Client: The target is the bacterial transcriptional regulator MraZ: MYLVQSGKKWDNISFELDQADMLIGRSDSKIDEKNRISFPKKFRKELGDNLIVTQGFEGSLIVISKDQLKLLLEGTEGKPIIDKAARETERFLLGSAEEVKLDDKGRFIIPEHLRKYANLSQEVSCLGIIRYVQIWDKKQWEEHNKELIENIEPITEKLSDDPSRGSGQAK

The starting minibinder is: GKDEEVTEEEIALVLQYIFLNSDAEAFAERMKDPELKKLVKELGDKIFEALEKNPEEAEKALKDLEALLIYLVVNNS

Predicted complex (target, then binder):
């Protein structure tokens, strides 16, 4: 059974996705003179008011709800290597992360150390990735996305080694 | 000092795995594409095994999973 293979480590995650719309797509935004980002309304509705902003991957930022982060970390309990690292990850993440609150116009201040980490200019791209949002400097995202598009077919070929794979291509 | 403490790099790898793999599996399930579902699961299993033994291999596979997920979510919207 699929649950047995990825089992207990994914149960809470599946529950969360079943109950909420997914964050999907790209929305460009700007950072104003007071270092506030206009957080896209479509992502704001899904994430609510209790947001955490922290360092992400490849020089991006992650914006996730506090509740979603808790559920994600709780879903890793009981797995030897993940459970051990998840406690250290929670402490590290909370120590580097900033709680932020949206103002009446859906804006929040991006802390200076996070703006420096992500090398943000005034134009940013917000990417909905299922349960969290990535914030990228817009030019860095466009450069990164070019590389992703150029390399996606080799990635899918590397991961799939099925003799019957030669029919109908992925979309 | 030779400590068996979890390094910041190992913490980052586990965090990336948790966020990326769980979201990729959920996305694949919603798309109802058996080939995508198989690819995501196989990559996730490979990353999980590598987290304990080959941090460099795990990091490389996490980048591949991120590329796959972002491509499908962002460029197909």
């Amino acid at each position: 059974m699929y649950l047995v293979q990825s089992g207990k480590k994914w149960d809470n995650i599946s529950f969360e996705l079943d109950q909420a719309d997914m964050l999907i797509g790209r929305s460009d935004s700007k950072i104003d003179e007071k270092n506030r980002i206009s957080f896209p309304k479509k992502f704001r509705k899904e994430l609510g008011d209790n947001l955490i902003v922290t360092q992400g991957f490849e020089g991006s930022l992650i914006v996730i709800s506090k509740d979603q982060l808790k559920l994600l970390l709780e879903g890793t309990e009981g797995k030897p290597i993940i459970d051990k690292a998840a406690r250290e990850t929670e402490r590290f993440l909370l120590g580097s992360a900033e709680e932020v609150k949206l103002d009446d116009k859906g804006r929040f201040i991006i802390p200076e150390h996070l703006r420096k980490y992500a090398n943000l200019s005034q134009e940013v791209s917000c990417l909905g990735i299922i349960r969290y949002v990535q914030i990228w400097d817009k030019k860095q995202w466009e450069e990164h996305n070019k590389e992703l598009i150029e390399n996606i077919e080799p990635i899918t070929e590397k991961l799939s080694d099925d003799p019957s794979r030669g029919s109908g291509q992925a979309k | 000092g030779k400590d068996e403490e979890v390094t910041e790099e190992e913490i980052a790898l586990v965090l990336q795995y948790i966020f990326l793999n769980s979201d990729a599996e959920a996305f694949a399930e919603r798309m109802k594409d058996p080939e995508l579902k198989k690819l995501v699961k196989e990559l996730g299993d490979k990353i999980f095994e590598a987290l304990e033994k080959n941090p460099e291999e795990a990091e490389k596979a996490l980048k591949d999973l991120e590329a796959l997920l972002i491509y499908l979510v962002v460029n197909n919207s």

Consultant: Every structure and every effect on binding discussed here is a computer prediction, not a measurement.

Client: What does D64L do? In the starting design, our reference, binder Asp64 in helix 3 rests against the target's Ile155.

Consultant: The variant ranks lower, and the model cannot place it reliably on the target. Leucine looks like a natural partner for isoleucine, so the contact does not explain this. Perhaps the site is exposed enough to favor a charged group.

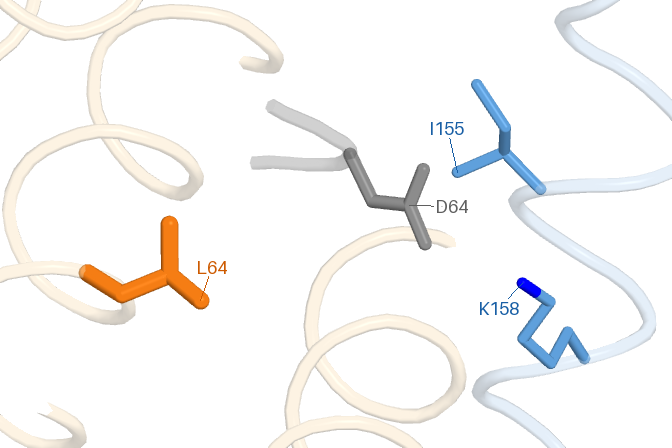
Close-up of D64L on the reference pose near target Ile155 and Lys158, with the old side chain gray, the new one orange and target residues blue. The close-ups each come from a single predicted structure, whose polar contacts are dashed; a bond that most other predictions lack is treated as absent in the text.

Client: And Q16E+L39A? Binder Gln16 in helix 1 packs against target Phe57, and Leu39 in helix 2 against target Leu159.

Consultant: The pair is predicted to be damaging and leaves the binding mode uncertain. Glutamate would bring a charge beside an aromatic ring, while alanine removes most of a hydrophobic side chain. Either could be responsible.

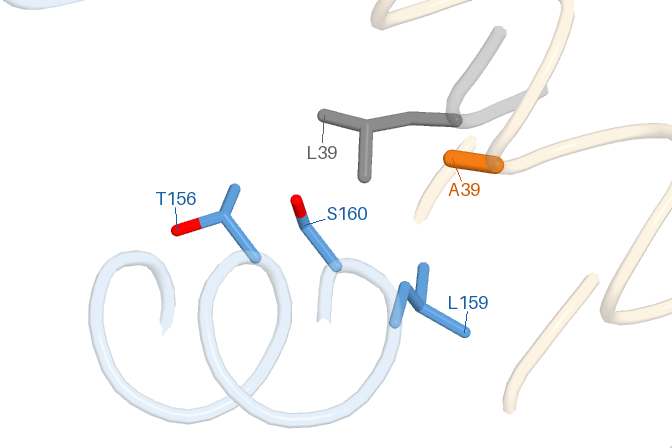
L39A laid onto the reference pose, with target Thr156, Leu159 and Ser160.

Client: What about Q16I alone, at that same contact with target Phe57?

Consultant: It ranks lower, without a dependable pose. Hydrophobicity alone is evidently not enough here. Glutamine may suit the site because it is flexible and neutral, whereas isoleucine branches near the backbone and glutamate is charged.

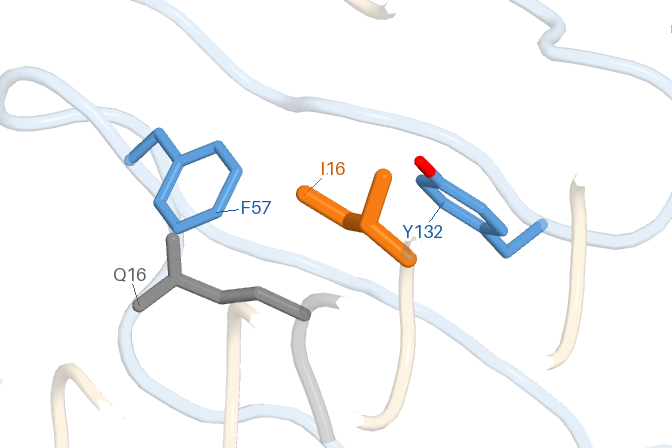
Q16I beside target Phe57 and Tyr132.

Client: How does V6L+F27Y fare? Binder Val6, in the N-terminal loop, touches target Glu88, and Phe27 in helix 1 lies on target Ile130.

Consultant: This variant ranks higher and becomes the reference. Leu6 now packs against target Ala85, and Tyr27 keeps the Ile130 contact. The longer leucine may find a better nonpolar surface, while tyrosine retains the ring and adds a polar tip. Neither mutation can take the credit alone.

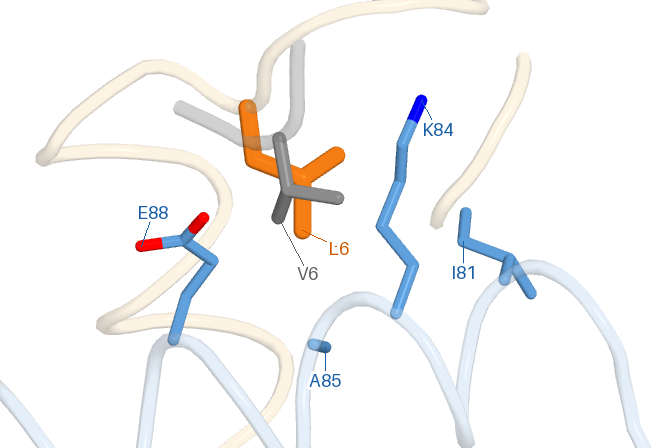
V6L with target Ile81, Lys84, Ala85 and Glu88.

Client: What happens with K63M+V73Y, both in helix 3? Binder Lys63 now only grazes target Glu58, while Val73 sits against target Ile24 and Ile130.

Consultant: It ranks far lower, and no convincing complex emerges. Tyrosine may be too large for the space valine fills, and methionine gives up a positive charge near an acidic residue. The two effects cannot be separated.

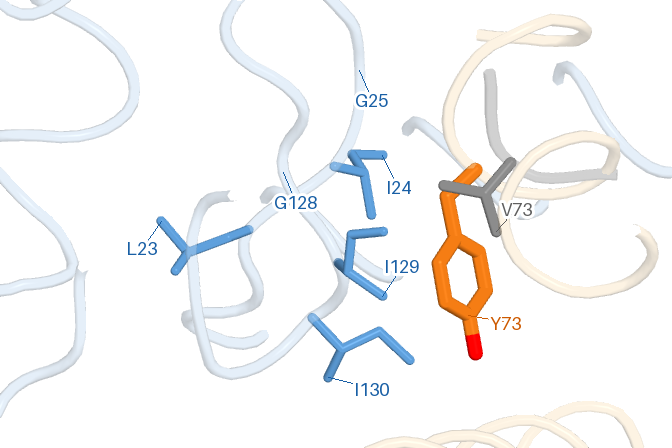
V73Y among target Ile24, Gly25, Ile129, Ile130 and their neighbors.

Client: Take E25K+G44A. Binder Glu25 in helix 1 touches target Trp10, and Gly44 in helix 2 has no lasting contact with the target.

Consultant: The prediction is that this is damaging. Neither new residue holds a contact, and the pose shifts. Binder Leu36 picks up target Trp10 and Ile13, but Leu69 loses target Ile129 and Val73 loses target Ile130. Loosening helix 3 may be the cost, though which mutation drives it is unclear.

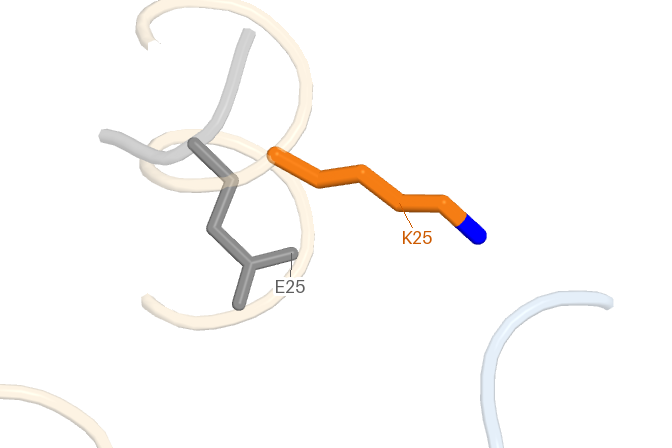
E25K with the old binder laid onto the new pose, where no target residue is close enough to be drawn.

Client: And L20F? Binder Leu20 in helix 1 touches target Phe57 in the starting design, but has no persistent contact in the reference.

Consultant: This is predicted to be severely damaging, and the pose becomes unreliable. No lost contact accounts for it. The rigid ring might crowd the interface or disturb the binder's own packing, so a residue without contacts need not have room to grow.

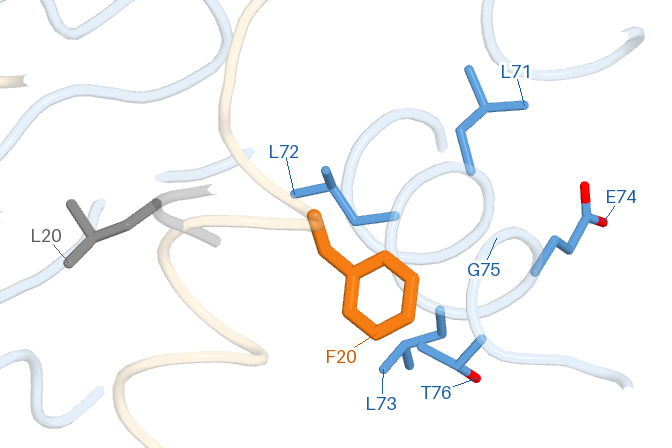
L20F laid onto the reference pose, near the target stretch from Leu71 to Thr76.

Client: What of E52L? Binder Glu52 in helix 2 leans on target Ile81.

Consultant: The variant ranks much lower, with no trustworthy placement. As at binder position 64, replacing an acid with leucine beside an isoleucine is disfavored. Glutamate may pack through its methylenes while keeping its charge in water, which leucine cannot imitate.

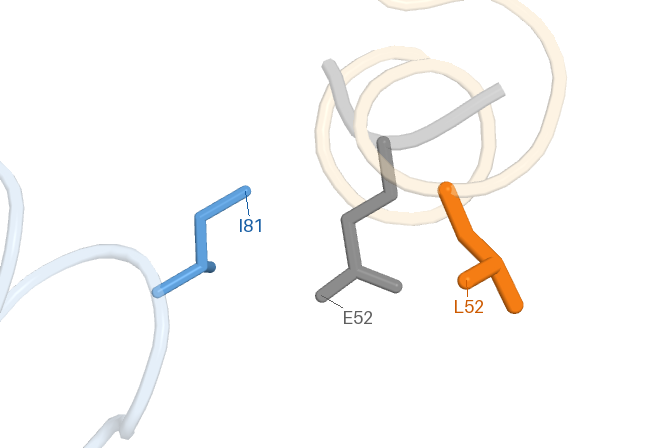
E52L laid onto the reference pose beside target Ile81.

Client: How about D33E+E35L? Binder Asp33, in a loop, forms a salt bridge with target Arg165, and Glu35 in helix 2 touches target Leu159 and Arg165.

Consultant: The pair is predicted to be tolerated, with little change, so the reference stays. Glu33 makes no stable contact, and Leu35 keeps only Leu159. The salt bridge seems dispensable, although other changes could offset its loss: binder Glu66, for example, no longer sits close to the like-charged target Glu58.

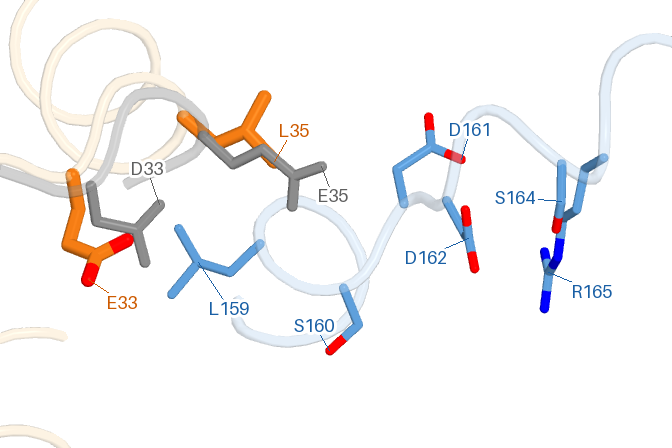
D33E+E35L with target Leu159, Asp162, Arg165 and nearby residues.

Client: What does D23S do? Binder Asp23 in helix 1 packs against target Ile130 and makes a salt bridge with target Arg131.

Consultant: It ranks far higher and is carried forward. Ser23 gives up the salt bridge, keeps Ile130 and hydrogen-bonds to the backbone of target Ile129. Elsewhere, binder Val14 gains target Ile81, while Leu15 loses target Leu93 and Ala67 loses target Leu148. Burying a carboxylate beside isoleucines is probably costly, whereas a small neutral hydroxyl can tuck in and satisfy the backbone.

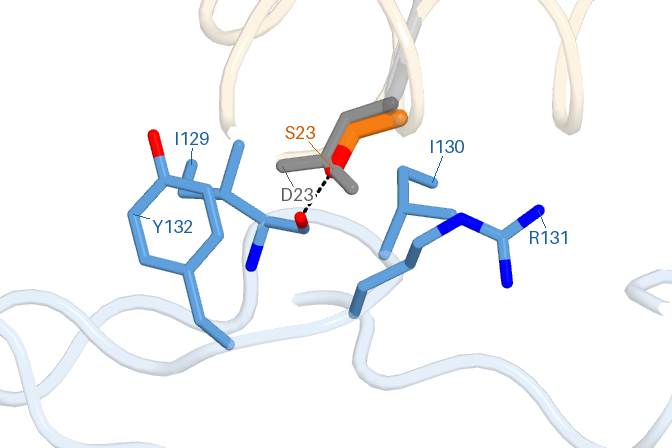
D23S with target Ile129, Ile130, Arg131 and Tyr132.

Client: And Y27I, where binder Tyr27 lies on target Ile130?

Consultant: That ranks lower. Ile27 still touches Ile130 and also reaches target Ile13, but other contacts rearrange. Binder Leu36 trades target Leu159 for Trp10, Leu15 loses target Phe92, and Asp33 loses its salt bridge. A flat ring may seat this end of helix 1 better than a branched side chain does.

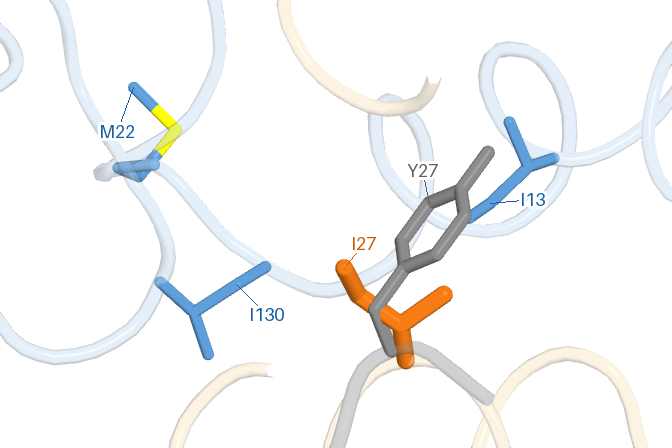
Y27I with target Ile13, Met22 and Ile130.

Client: What about F48K? Binder Phe48 in helix 2 packs against target Lys79 and Ile82.

Consultant: The mutation is predicted to be advantageous and joins the reference. Lys48 keeps both contacts, presumably through its long hydrocarbon stem, with its charge free to face water. In helix 3, binder Glu66 gains a hydrogen bond to target His144, and both Glu66 and Ala67 pack on target Leu148. The benefit may therefore come partly from how the whole binder settles.

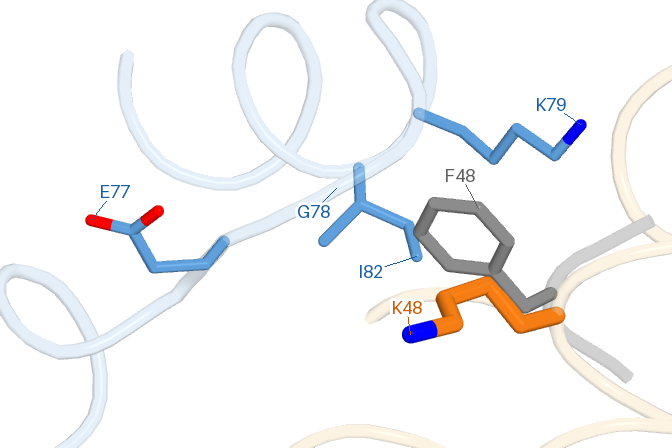
F48K with target Glu77, Gly78, Lys79 and Ile82.

Client: How does S77Q compare? Ser77, the binder's C-terminal residue, just brushes target Ile24 and Gly25.

Consultant: It ranks about level and is not kept. Gln77 is equally peripheral. Binder Val73 gains target Ile129 while Glu66 loses target Leu148. The chain end probably has room for either polar residue.

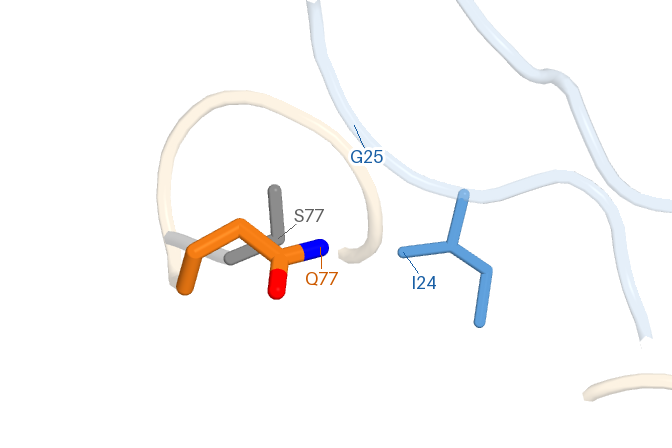
S77Q near target Ile24 and Gly25.

Client: And P34Q? Binder Pro34, at the start of helix 2, makes no sustained contact with the target.

Consultant: The model predicts this to be damaging. Gln34 makes no contact either, and binder Glu66 loses target Leu148. That same loss is tolerated with S77Q, so the contacts explain little. Proline often favors the start of a helix and may help hold the binder's shape.

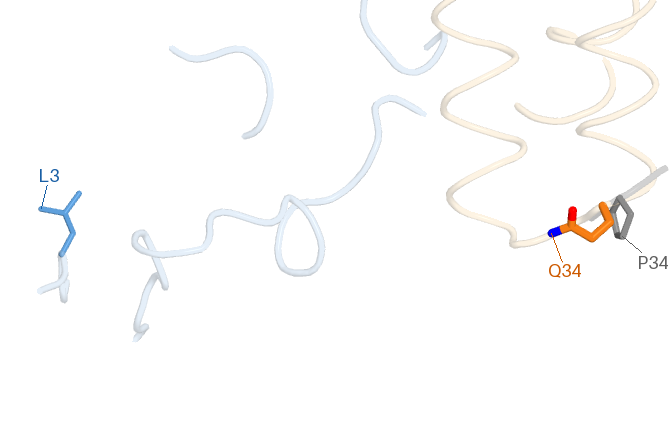
P34Q with target Leu3.

Client: What happens with V73I? Binder Val73 packs against target Ile24 and Ile130, and its backbone hydrogen-bonds to that of target Gly25.

Consultant: The variant ranks lower. Ile73 keeps both packing partners and adds target Ile129, but the backbone bond disappears. Despite some gains elsewhere, binder Phe19 loses target Phe57, and Glu66 loses target His144 and Leu148. Even one more carbon may push the helix out of place, which also fits the earlier variant carrying tyrosine here.

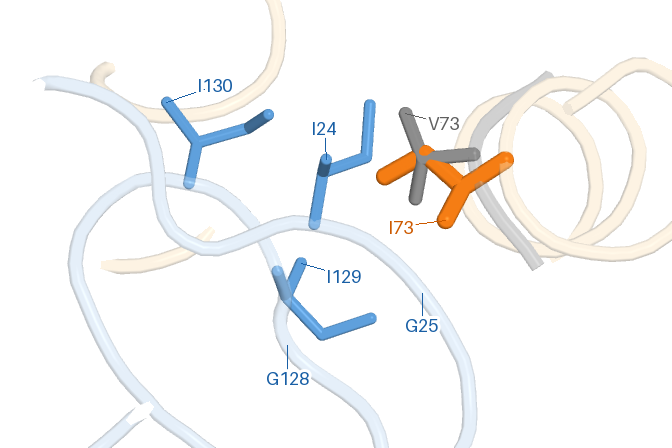
V73I with target Ile24, Gly25, Gly128, Ile129 and Ile130.

Client: Consider L15I+L39K. Binder Leu15 in helix 1 packs against target Phe57 and Thr89, and Leu39 against target Lys158 and Leu159.

Consultant: Together they are predicted to be tolerated, with no clear gain, and the reference is unchanged. Ile15 only skims target Ile62 and Thr89, and Lys39 skims target Leu159 and Asp161. The pose shifts: binder Ile18 and Phe19 lose some packing, while Leu13 reaches target Phe57 and Leu20 reaches target Tyr132. Those gains may balance the losses.

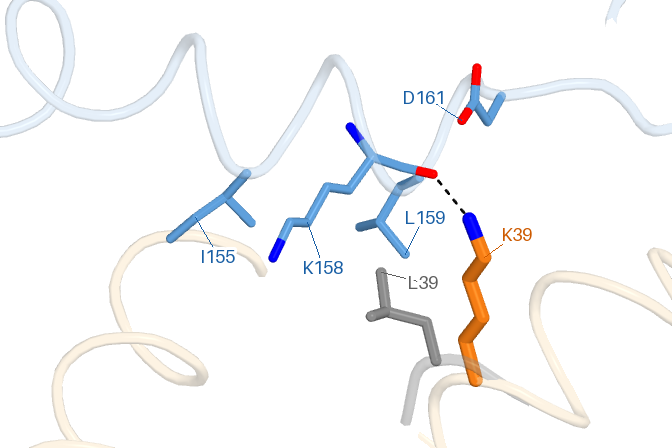
L39K with target Ile155, Lys158, Leu159 and Asp161.

Client: And Y27N, at the binder's contact with target Ile130?

Consultant: It ranks far lower, and the model finds no credible binding mode. Asparagine is short and polar, so it probably leaves Ile130 poorly covered. The pattern suggests this position needs nonpolar bulk, preferably a ring such as tyrosine or phenylalanine.

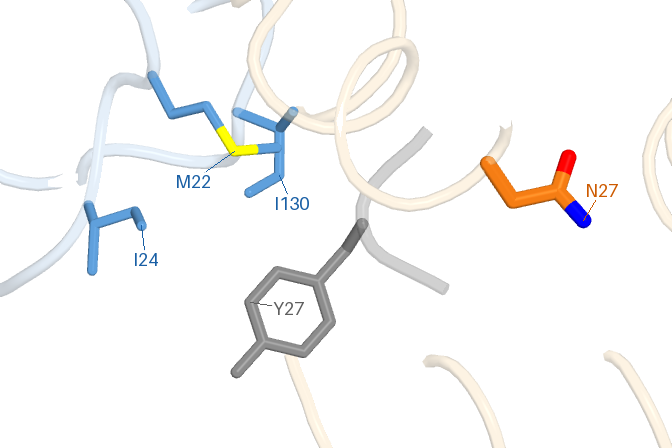
Y27N laid onto the reference pose, with target Met22, Ile24 and Ile130.

Client: Which design comes out best overall?

Consultant: The one carrying V6L+D23S+F27Y+F48K, which ranks far higher than the start and has a confidently predicted interface: GKDEELTEEEIALVLQYIFLNSSAEAYAERMKDPELKKLVKELGDKIKEALEKNPEEAEKALKDLEALLIYLVVNNS

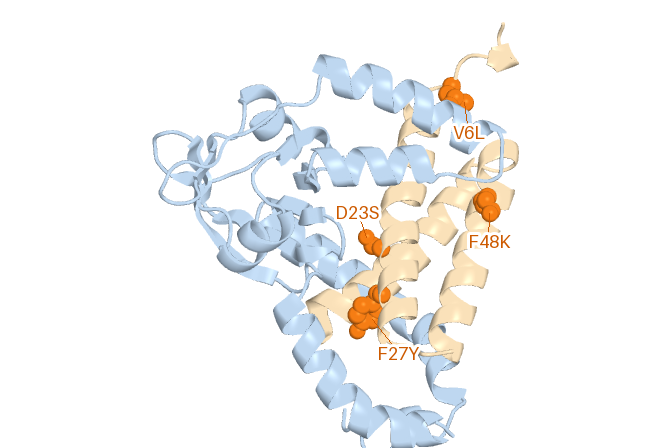
The final complex, with the target pale blue, the binder pale orange and side chains that differ from the start as orange spheres.

Client: So what does MraZ want from a binder?

Consultant: The predictions favor a largely hydrophobic interface carried by binder helices 1 and 3. Binder Phe19 nestles among target Phe57, Ile62, Ile64, Leu69, Leu72 and Tyr132, and binder Val14, Tyr17 and Ile18 cover target Ile82. In helix 3, Ile70 meets target Trp141 and Leu148, and Tyr71 meets target Ile152 and Thr156. These binder residues are never varied, so their importance is inferred from contacts.

Around target Ile129 and Ile130, the predictions favor a small neutral hydrogen-bonding residue at binder position 23, an aromatic at 27 and nothing larger than valine at 73. Elsewhere on the binder they favor glutamine at 16, lysine at 48, the acids at 52 and 64, and proline at 34. Leucine at 6 is supported only alongside Tyr27.

They argue against extra bulk at binder positions 20 and 73, a small polar residue at 27, and swapping an acid for leucine merely because its partner is hydrophobic. A salt bridge need not be preserved either: the largest predicted gain trades one for a hydrogen bond to the target's backbone.